# An antibody Fv against a histidine phosphatase family protein

The target is a histidine phosphatase family protein from Bacillales, possibly a single domain of it.

Target sequence: MSENDLIVVSPTRRTLQTAFIWSNDIQCEKIISPMVSPRLFPQKTEGHTLPCDEIMGIEKIGNEFSTFILDQHSPTDLWTKGINTMPDQEFRILVERLLSCCKQRSKDKVYIVSHDGTITSYRQLISNLSFSREDFLIEGGWVNVQY

Starting Fv (chains H: and L:, numbered sequentially; target residues take no prefix): VH: QVQLQESGPGLVAPSQSLSITCTVSGFSLTRQEVNWVRQPPGKGLEWLGMIYNNGNTAYNSALKSRLSISKDNSKSQVFLKMNSLHTDDTARYYCARQFLWGLGYWGQGTTVTVSS VL: DIVLTQSPASLSASVGETVTITCRASGNIYYRLAWYQQKQGKSPQLLVYYASYLRDGVPSRFSGSGSGTQYSLKINSLQPDDFGSYYCQHGGPPSTFGGGTKLEIK

Here is the predicted structure of the unmutated complex.
């Protein structure tokens, strides 16, 4: 990972701490975006987020992760509601917006620090393949994709 | 609770150097960034520079040649040094902790007068 | 370095009125703009960060808005406690402050 890379991180404590530790020695841009926050997979219209996967309030983020950049392209209500049960069509539109914004930044690589359901949802949209919970990465796992 | 407190010399002669210490509590300097800001009497705020959690620094371009910011993480202290003082450097000097590219917590400031 | 042009430099208004202070940047600052209130003899206090987010404990009659090079702070229903100086700040780095606005209550 280099200074010309980009980190896009979910606004949860665990993912923010991971991004902080991983980038501590490198001055790369770190964007916090609710568009990569926890999402149920397979998608449900109703479901509960574990307490450790709750979106941190922006004031707490400011107190603990003060040099991250807030994503200004996300609808404001996503910072409280998230994408957990967002309908697939709305979610697709947001994913395309996020990926387009990342391309416009002219960075070498984009690292998405997120959650199993969310990562799998992104992989499914980017590849146009069908995925299941068996495709979840192990904790700390990663996958390289082209978009 | 986050607190910052500046300690400086009060009166300094022109051409000498200024050293101010910011002592912090309620957060770790390995996690958070600290900025320096000054305010001449009756005038506005002027950003001087900052030190990142990893020790990297950034400075006001107009003052960069005269400024040095350093820290001691274990003592919870940040240091501002300014060389070649002028009477125009008379100001209240603040340290402040970063908060999402704003300054969320401020010390009370310490007044430095540059006079012969 | 980004230059912030803050206007007006001074403003008088009555209790209950609404006022707007503006901050124009010399280049796009991508919402990295904060607003501060400073009362006489006190340290500045952060009101608004990232252009539009209200700091906890700040009354909802304060609001920030803007994008690109133009940003504003609006104070609805002015109260006697609102008088003082107001500053905008670009987070940088390098960071810069606007020239300030003195708000005097008539």
């Amino acid at each position: 990972m280099s200074e010309n890379d980009l980190i896009v991180v979910s606004p949860t404590r665990r993912t923010l701490q991971t991004a902080f530790i991983w980038s501590n020695d490198i001055q790369c841009e770190k964007i916090i975006s609710p568009m990569v926050s926890p999402r149920l997979f397979p998608q449900k219209t109703e479901g509960h987020t574990l307490p450790c996967d709750e979106i941190m309030g922006i004031e707490k983020i400011g107190n603990e992760f003060s040099t991250f950049i807030l994503d200004q392209h996300s609808p404001t209500d996503l910072w409280t509601k998230g994408i957990n049960t967002m309908p697939d069509q709305e979610f697709r539109i947001l994913v395309e917006r996020l990926l387009s914004c990342c391309k416009q930044r002219s960075k070498d690589k984009v690292y998405i620090v997120s959650h199993d359901g969310t990562i799998t949802s992104y992989r499914q949209l980017i590849s146009n393949l069908s995925f299941s919970r068996e495709d979840f990465l192990i904790e700390g796992g990663w996958v390289n994709v082209q978009y | 609770q986050v607190q910052l407190q500046e300690s400086g010399p009060g009166l300094v002669a022109p051409s000498q150097s200024l050293s101010i210490t910011c002592t912090v509590s309620g957060f770790s300097l390995t996690r958070q960034e600290v900025n320096w800001v000054r305010q001449p009497p009756g005038k506005g705020l002027e950003w001087l520079g900052m030190i990142y959690n990893n020790g990297n620094t950034a400075y006001n371009s107009a003052l960069k040649s005269r400024l040095s910011i350093s820290k001691d993480n274990s003592k919870s202290q940040v240091f501002l040094k300014m060389n070649s003082l002028h009477t125009d450097d008379t100001a209240r000097y603040y340290c402040a902790r970063q908060f999402l590219w704003g300054l969320g917590y401020w010390g009370q400031g310490t007044t430095v007068t540059v006079s012969s | 370095d980004i230059v912030l042009t803050q206007s007006p430099a001074s403003l008088s208004a009555s209790v209950g009125e609404t006022v707007t202070i503006t901050c124009r940047a010399s280049g796009n600052i991508y919402y990295r703009l904060a607003w501060y209130q400073q009362k006489q003899g006190k340290s500045p206090q952060l009101l608004v960060y990232y252009a539009s987010y209200l700091r906890d404990g700040v009354p909802s009659r304060f609001s920030g808005s803007g994008s690109g090079t133009q940003y504003s702070l609006k104070i609805n229903s002015l109260q006697p406690d609102d008088f003082g100086s107001y500053y905008c700040q670009h987070g940088g780095p390098p960071s810069t402050f606007g020239g300030g606005t003195k708000l005097e209550i008539k």

All structures here are models, and every effect on binding is a computed estimate that no experiment has tested.

## CDR-L2 and CDR-H3 between I58 and L70

Step 1 is L:D56G, and predicted affinity goes up. In CDR-L2, L:D56 makes a backbone hydrogen bond to E59 on a target helix, but also holds its carboxylate close to that of the glutamate. Glycine keeps the hydrogen bond and removes the like charge. Relief of this repulsion probably outweighs the lost side-chain contact and the loss of a hydrogen bond from H:R97 to the G62 backbone. The variant becomes the incumbent, the design on which further changes are made.

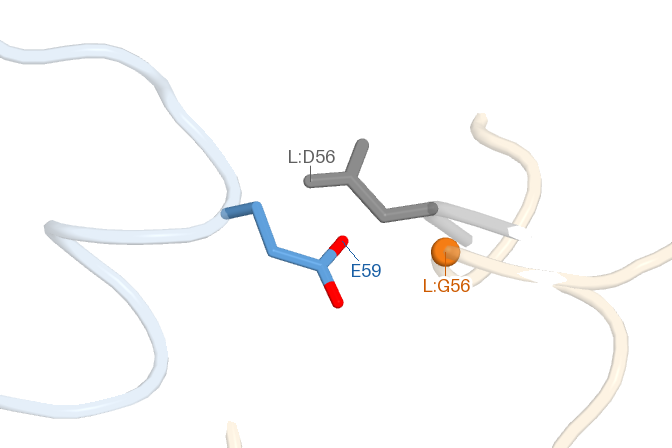
L:D56G beside E59, with the old side chain in gray, the new one in orange and target residues in blue. Dashes in these pictures mark polar contacts in a single prediction; some don't hold up in repeat predictions, and the text doesn't count them.

Step 2 pairs L:Y49K with L:Y50P. In this variant, predicted recognition of the target is far poorer than in the incumbent. The framework residue L:Y49 rests against I58 and hydrogen-bonds to E59, while L:Y50 in CDR-L2 covers I69 and L70 and bonds to the L70 backbone. The variant cannot be placed reliably on the target. Stripping both rings from a hydrophobic patch is a plausible cause, and neither change is kept.

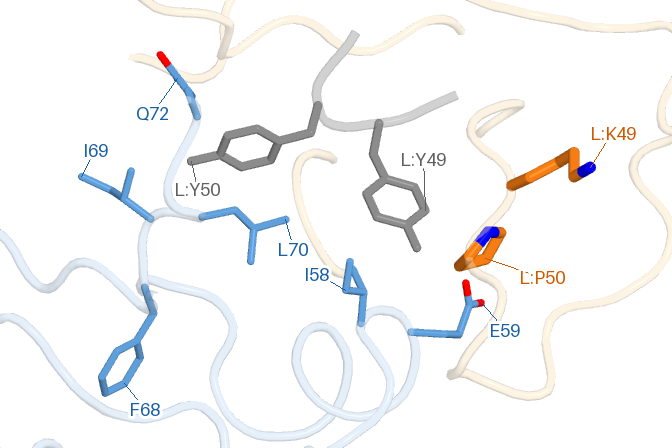
L:Y49K and L:Y50P laid onto the earlier design's pose, near I58, E59, I69 and L70.

Step 3 is H:L100D, for which predicted binding to the target is far lower. This CDR-H3 leucine lies against G62 and L70, and its backbone pairs with that of S66. With aspartate, the model finds no dependable binding mode, likely because a carboxylate would have to shed water in nonpolar surroundings. Leucine stays.

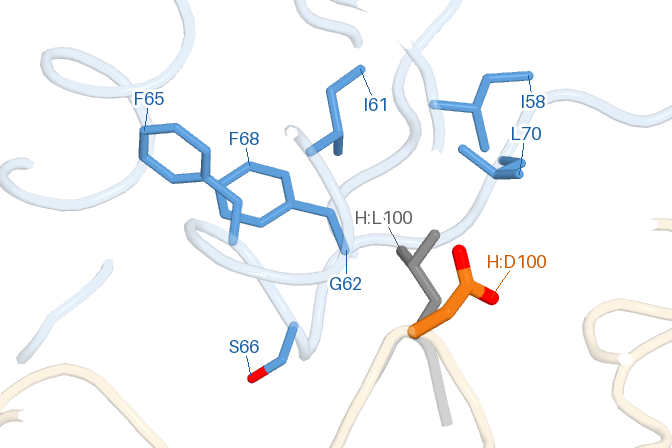
H:L100D laid onto the earlier design's pose, near I58, G62, S66 and L70.

## CDR-L1 and the outlying contacts

Step 4 introduces L:Y31W, and predicted affinity stays about level. The CDR-L1 tyrosine leans on Q72 in a target loop, and the larger indole reaches H73 as well. Extra contact with these polar residues apparently adds little, and the incumbent is retained.

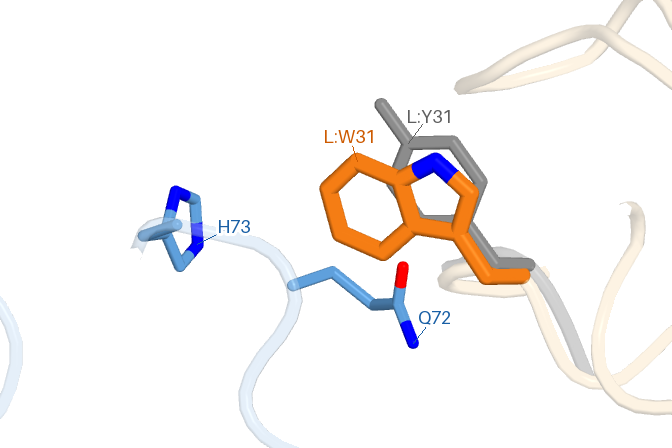
L:Y31W next to Q72 and H73.

Step 5 moves one residue along. In the L:R32W variant, modelled recognition is much poorer than in the incumbent. The arginine only grazes I69, yet tryptophan leaves the complex without a trustworthy arrangement. So slight a contact does not explain the result, though a rigid ring might crowd neighboring loops. The change is dropped.

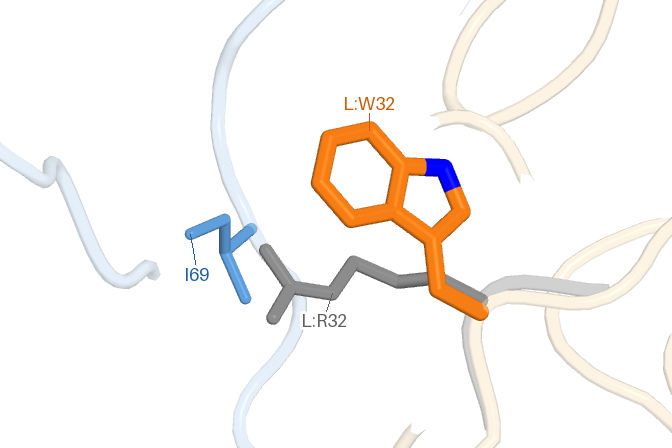
L:R32W laid onto the earlier design's pose, beside I69.

Step 6 combines H:R31E and L:Y49H, and expected binding is far lower. H:R31 in CDR-H1 lies against F20, an aromatic partner that generally suits arginine better than glutamate. Histidine at L:49 would offer I58 a smaller, more polar ring and lacks the hydroxyl that could reach E59. No reliable pose emerges to show which change matters more, and both are discarded.

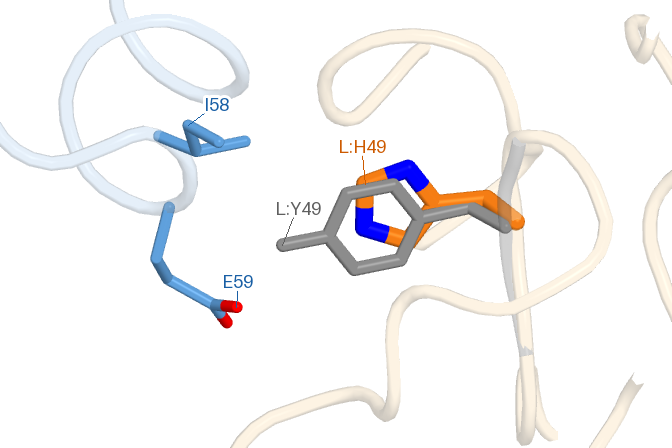
L:Y49H laid onto the earlier design's pose, beside I58 and E59.

## The heavy chain along G62 to F68

Step 7 brings H:Q32L together with H:N56R, and predicted affinity rises. In CDR-H1, H:Q32 hydrogen-bonds to S66 and the N63 backbone, whereas leucine settles against E64. In CDR-H2, H:N56 only brushes Q27, and the longer arginine lies along it.

Elsewhere, H:R97 loses its bond to the N63 backbone, H:L100 its contact with L70, and L:Y49 its bond to E59. The new packing seems to more than compensate, although neither change can be credited alone. Both enter the incumbent.

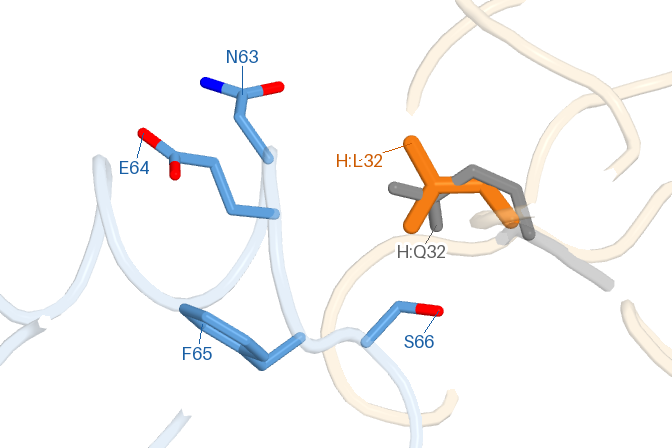
H:Q32L beside N63, E64, F65 and S66.

Step 8 tests H:L100V with L:L54K. In this variant, computed recognition is far poorer than in the incumbent, and the placement on the target is uncertain. H:L100 now touches I58 and G62 while pairing with the S66 backbone, and L:L54 in CDR-L2 merely skims E59. Valine is nonpolar but short, so this result and that of aspartate suggest a need for both reach and hydrophobicity. The lysine may share the blame, and neither is kept.

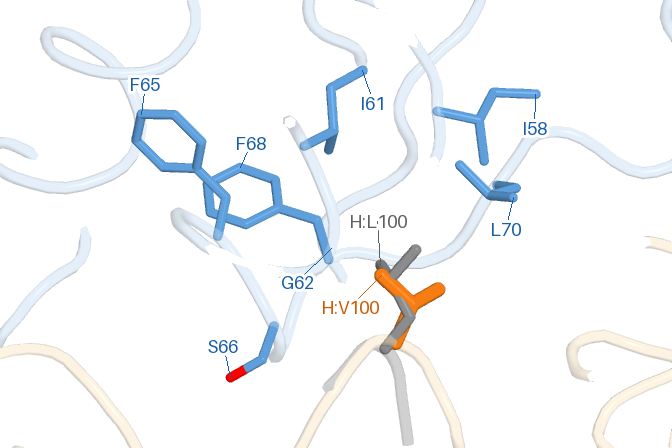
H:L100V near I58, G62, S66 and L70.

Step 9 makes H:L32N and H:R56N, for which predicted binding is far lower. The side chains that meet E64 and Q27 both become asparagine, and no convincing complex forms in the model. Because H:N56 is the original residue, this variant differs from the step 1 design only in having asparagine for glutamine at H:32. That points to the short, polar side chain there as the likelier problem. The incumbent stands.

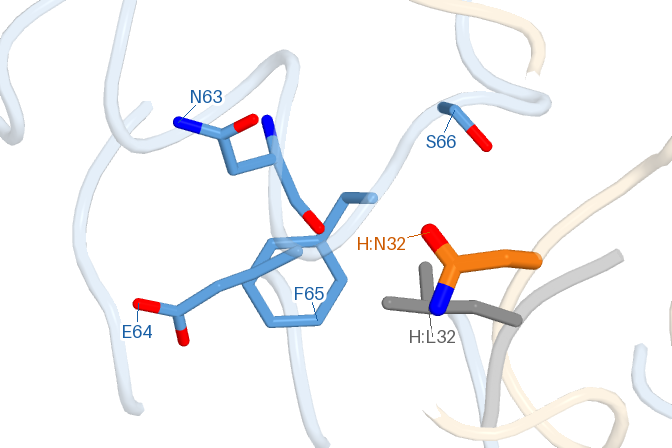
H:L32N beside N63, E64, F65 and S66.

Step 10 joins H:L32T to H:W101M, and predicted affinity goes down. Threonine gives up the E64 contact and just reaches S66. In CDR-H3, H:W101 rests on T67 and hydrogen-bonds to the backbones of S66 and F68, whereas methionine only brushes I69.

H:Y52 and H:N54 pick up Q27, and H:R97 trades its N63 bond for one to that residue's backbone. Meanwhile H:N53 leaves F20 and L:Y50 leaves Q72. The rearrangement apparently cannot replace what leucine and tryptophan supply, and the pair is set aside.

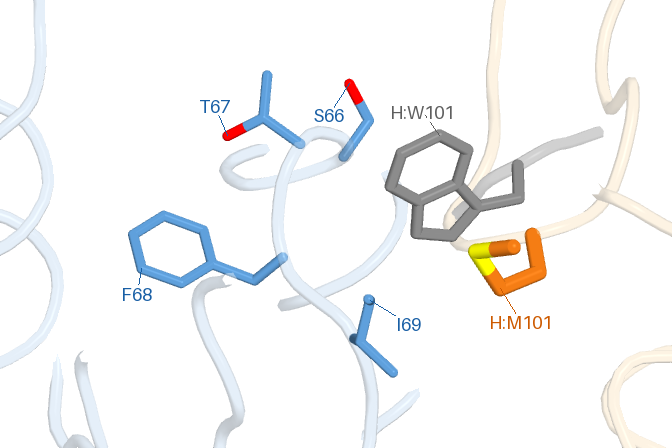
H:W101M beside S66, T67, F68 and I69.

Step 11 applies H:T30I and H:L32A in CDR-H1. In this variant, predicted recognition is poorer than in the incumbent. Isoleucine, like threonine, is only marginally in touch with F20, while alanine loses E64 and finds no lasting partner. H:R97 shifts its hydrogen bond to the N63 backbone and presses against that residue, and H:L100 regains L70. The lost E64 contact is the most evident cost, consistent with the other short residues at H:32. Neither change is carried forward.

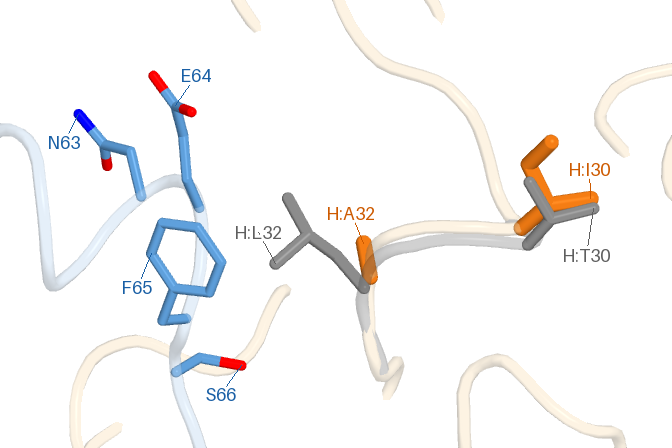
H:L32A and H:T30I, with target residues N63, E64, F65 and S66.

Step 12 is H:R97H, and modelled binding is far lower. From the base of CDR-H3, arginine hydrogen-bonds to N63. Histidine is shorter and mostly uncharged, so it may fail to span the gap or to support the loop. The variant has no well-defined pose, and arginine remains.

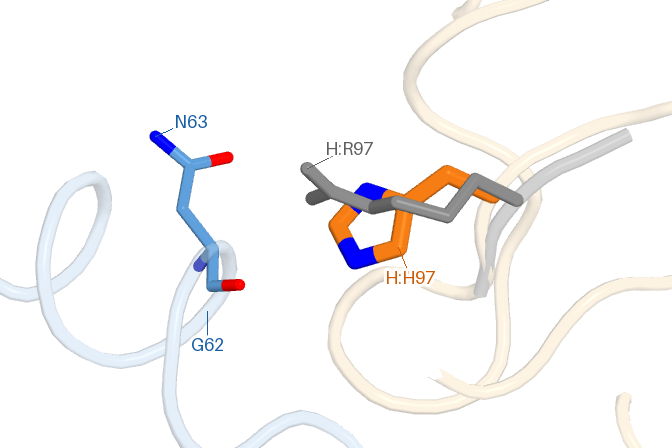
H:R97H near G62 and N63.

## CDR-H3 and the light-chain tyrosines

Step 13 combines H:Q98G with L:Y30D, and predicted affinity increases. H:Q98 sits against S66, whereas glycine only grazes G62 and S66. In CDR-L1, L:Y30 has no consistent partner, and aspartate comes lightly into touch with H73.

The clearer gains lie elsewhere, as H:Y52 meets T67 and H:L100 recovers L70. Removing the glutamine side chain may let the heavy chain seat more closely, but the aspartate could also contribute. Both changes pass into the incumbent.

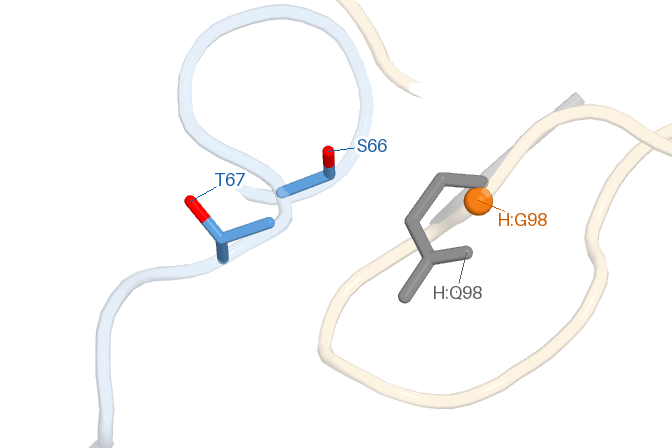
H:Q98G beside S66 and T67.

Step 14 pairs H:F99R with L:Y31M. In this variant, expected recognition is far poorer than in the incumbent. H:F99 in CDR-H3 spreads over E59, G62 and N63, but arginine holds no stable contact, despite the opportunity offered by acidic E59. Methionine preserves the contact of L:Y31 with Q72.

The heavy chain appears to shift: H:W101 meets I58 and I61, and H:R97 bonds to the N63 backbone, while H:L32 leaves E64 and both H:E33 and H:Y52 leave T67. Loss of the flat ring against the helix is the likelier cause, though it is not tested alone. The incumbent is unchanged.

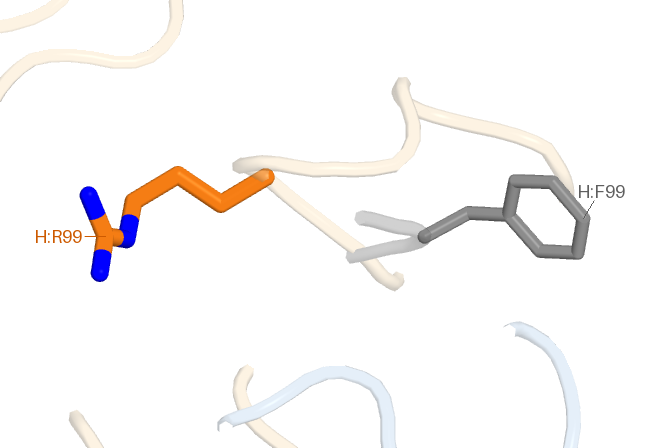
H:F99R with the old binder laid onto the new pose, where no target residue is close enough to be drawn.

Step 15 makes L:Y50P on its own, and predicted binding is far lower. Tyrosine covers I69, L70 and Q72 and hydrogen-bonds to the L70 backbone. Proline keeps only a side-chain contact with L70, and H:F99 also loses N63. Proline is presumably too small to cover this loop and may distort CDR-L2, which could account for much of step 2 as well. Tyrosine is retained.

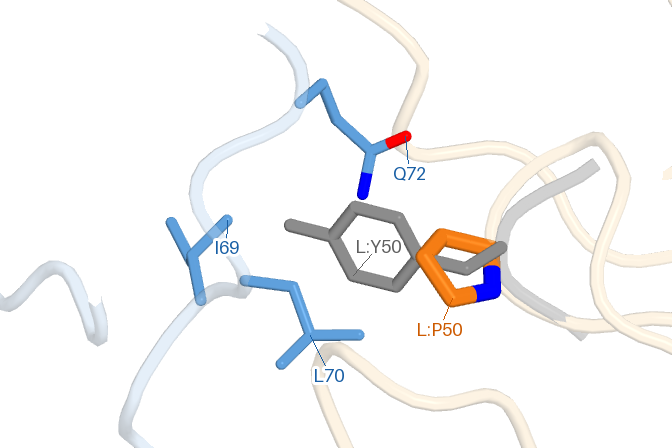
L:Y50P beside I69, L70 and Q72.

## The interface as a whole

The best design is the incumbent from step 13, carrying H:Q32L, H:N56R, H:Q98G, L:Y30D and L:D56G. It is predicted to bind far better than the starting Fv, and its interface is modelled with confidence.

Final sequence: VH: QVQLQESGPGLVAPSQSLSITCTVSGFSLTRLEVNWVRQPPGKGLEWLGMIYNNGRTAYNSALKSRLSISKDNSKSQVFLKMNSLHTDDTARYYCARGFLWGLGYWGQGTTVTVSS VL: DIVLTQSPASLSASVGETVTITCRASGNIDYRLAWYQQKQGKSPQLLVYYASYLRGGVPSRFSGSGSGTQYSLKINSLQPDDFGSYYCQHGGPPSTFGGGTKLEIK

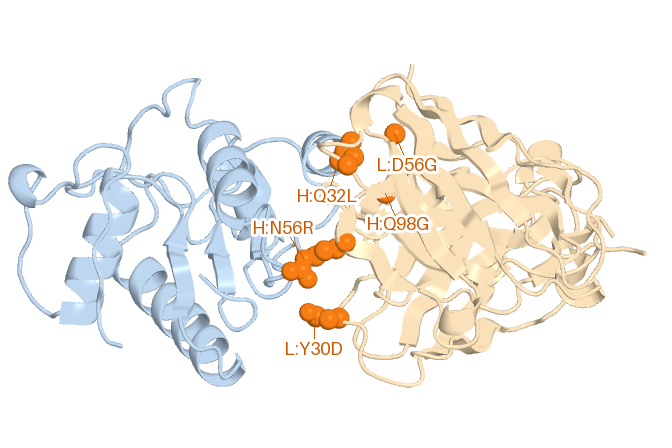
The whole final complex, with the target in pale blue, the binder in pale orange and side chains that differ from the start as orange spheres.

The predictions favor a binder that covers the target's I58 to E64 helix and the loop that follows. CDR-H3 carries the center, with a long hydrogen-bond donor at H:97 for N63, a flat aromatic at H:99 over G62, leucine at H:100 toward L70, and tryptophan at H:101 along S66 to F68. The light chain adds tyrosine at L:50 over I69 and L70, with L:Y49 and L:Y53 against I58. Near E59, the models prefer glycine to aspartate at L:56, beside the salt bridge from L:R55.

Leucine at H:32 with arginine at H:56, and glycine at H:98 with aspartate at L:30, are favored as pairs, while extra bulk at L:31 brings no clear gain. The predictions argue against an acid facing E59 or at H:100, histidine at H:97, proline at L:50 and tryptophan at L:32. With less certainty, they also disfavor short side chains at H:32 and giving up the aromatic rings at H:99, H:101 and L:49.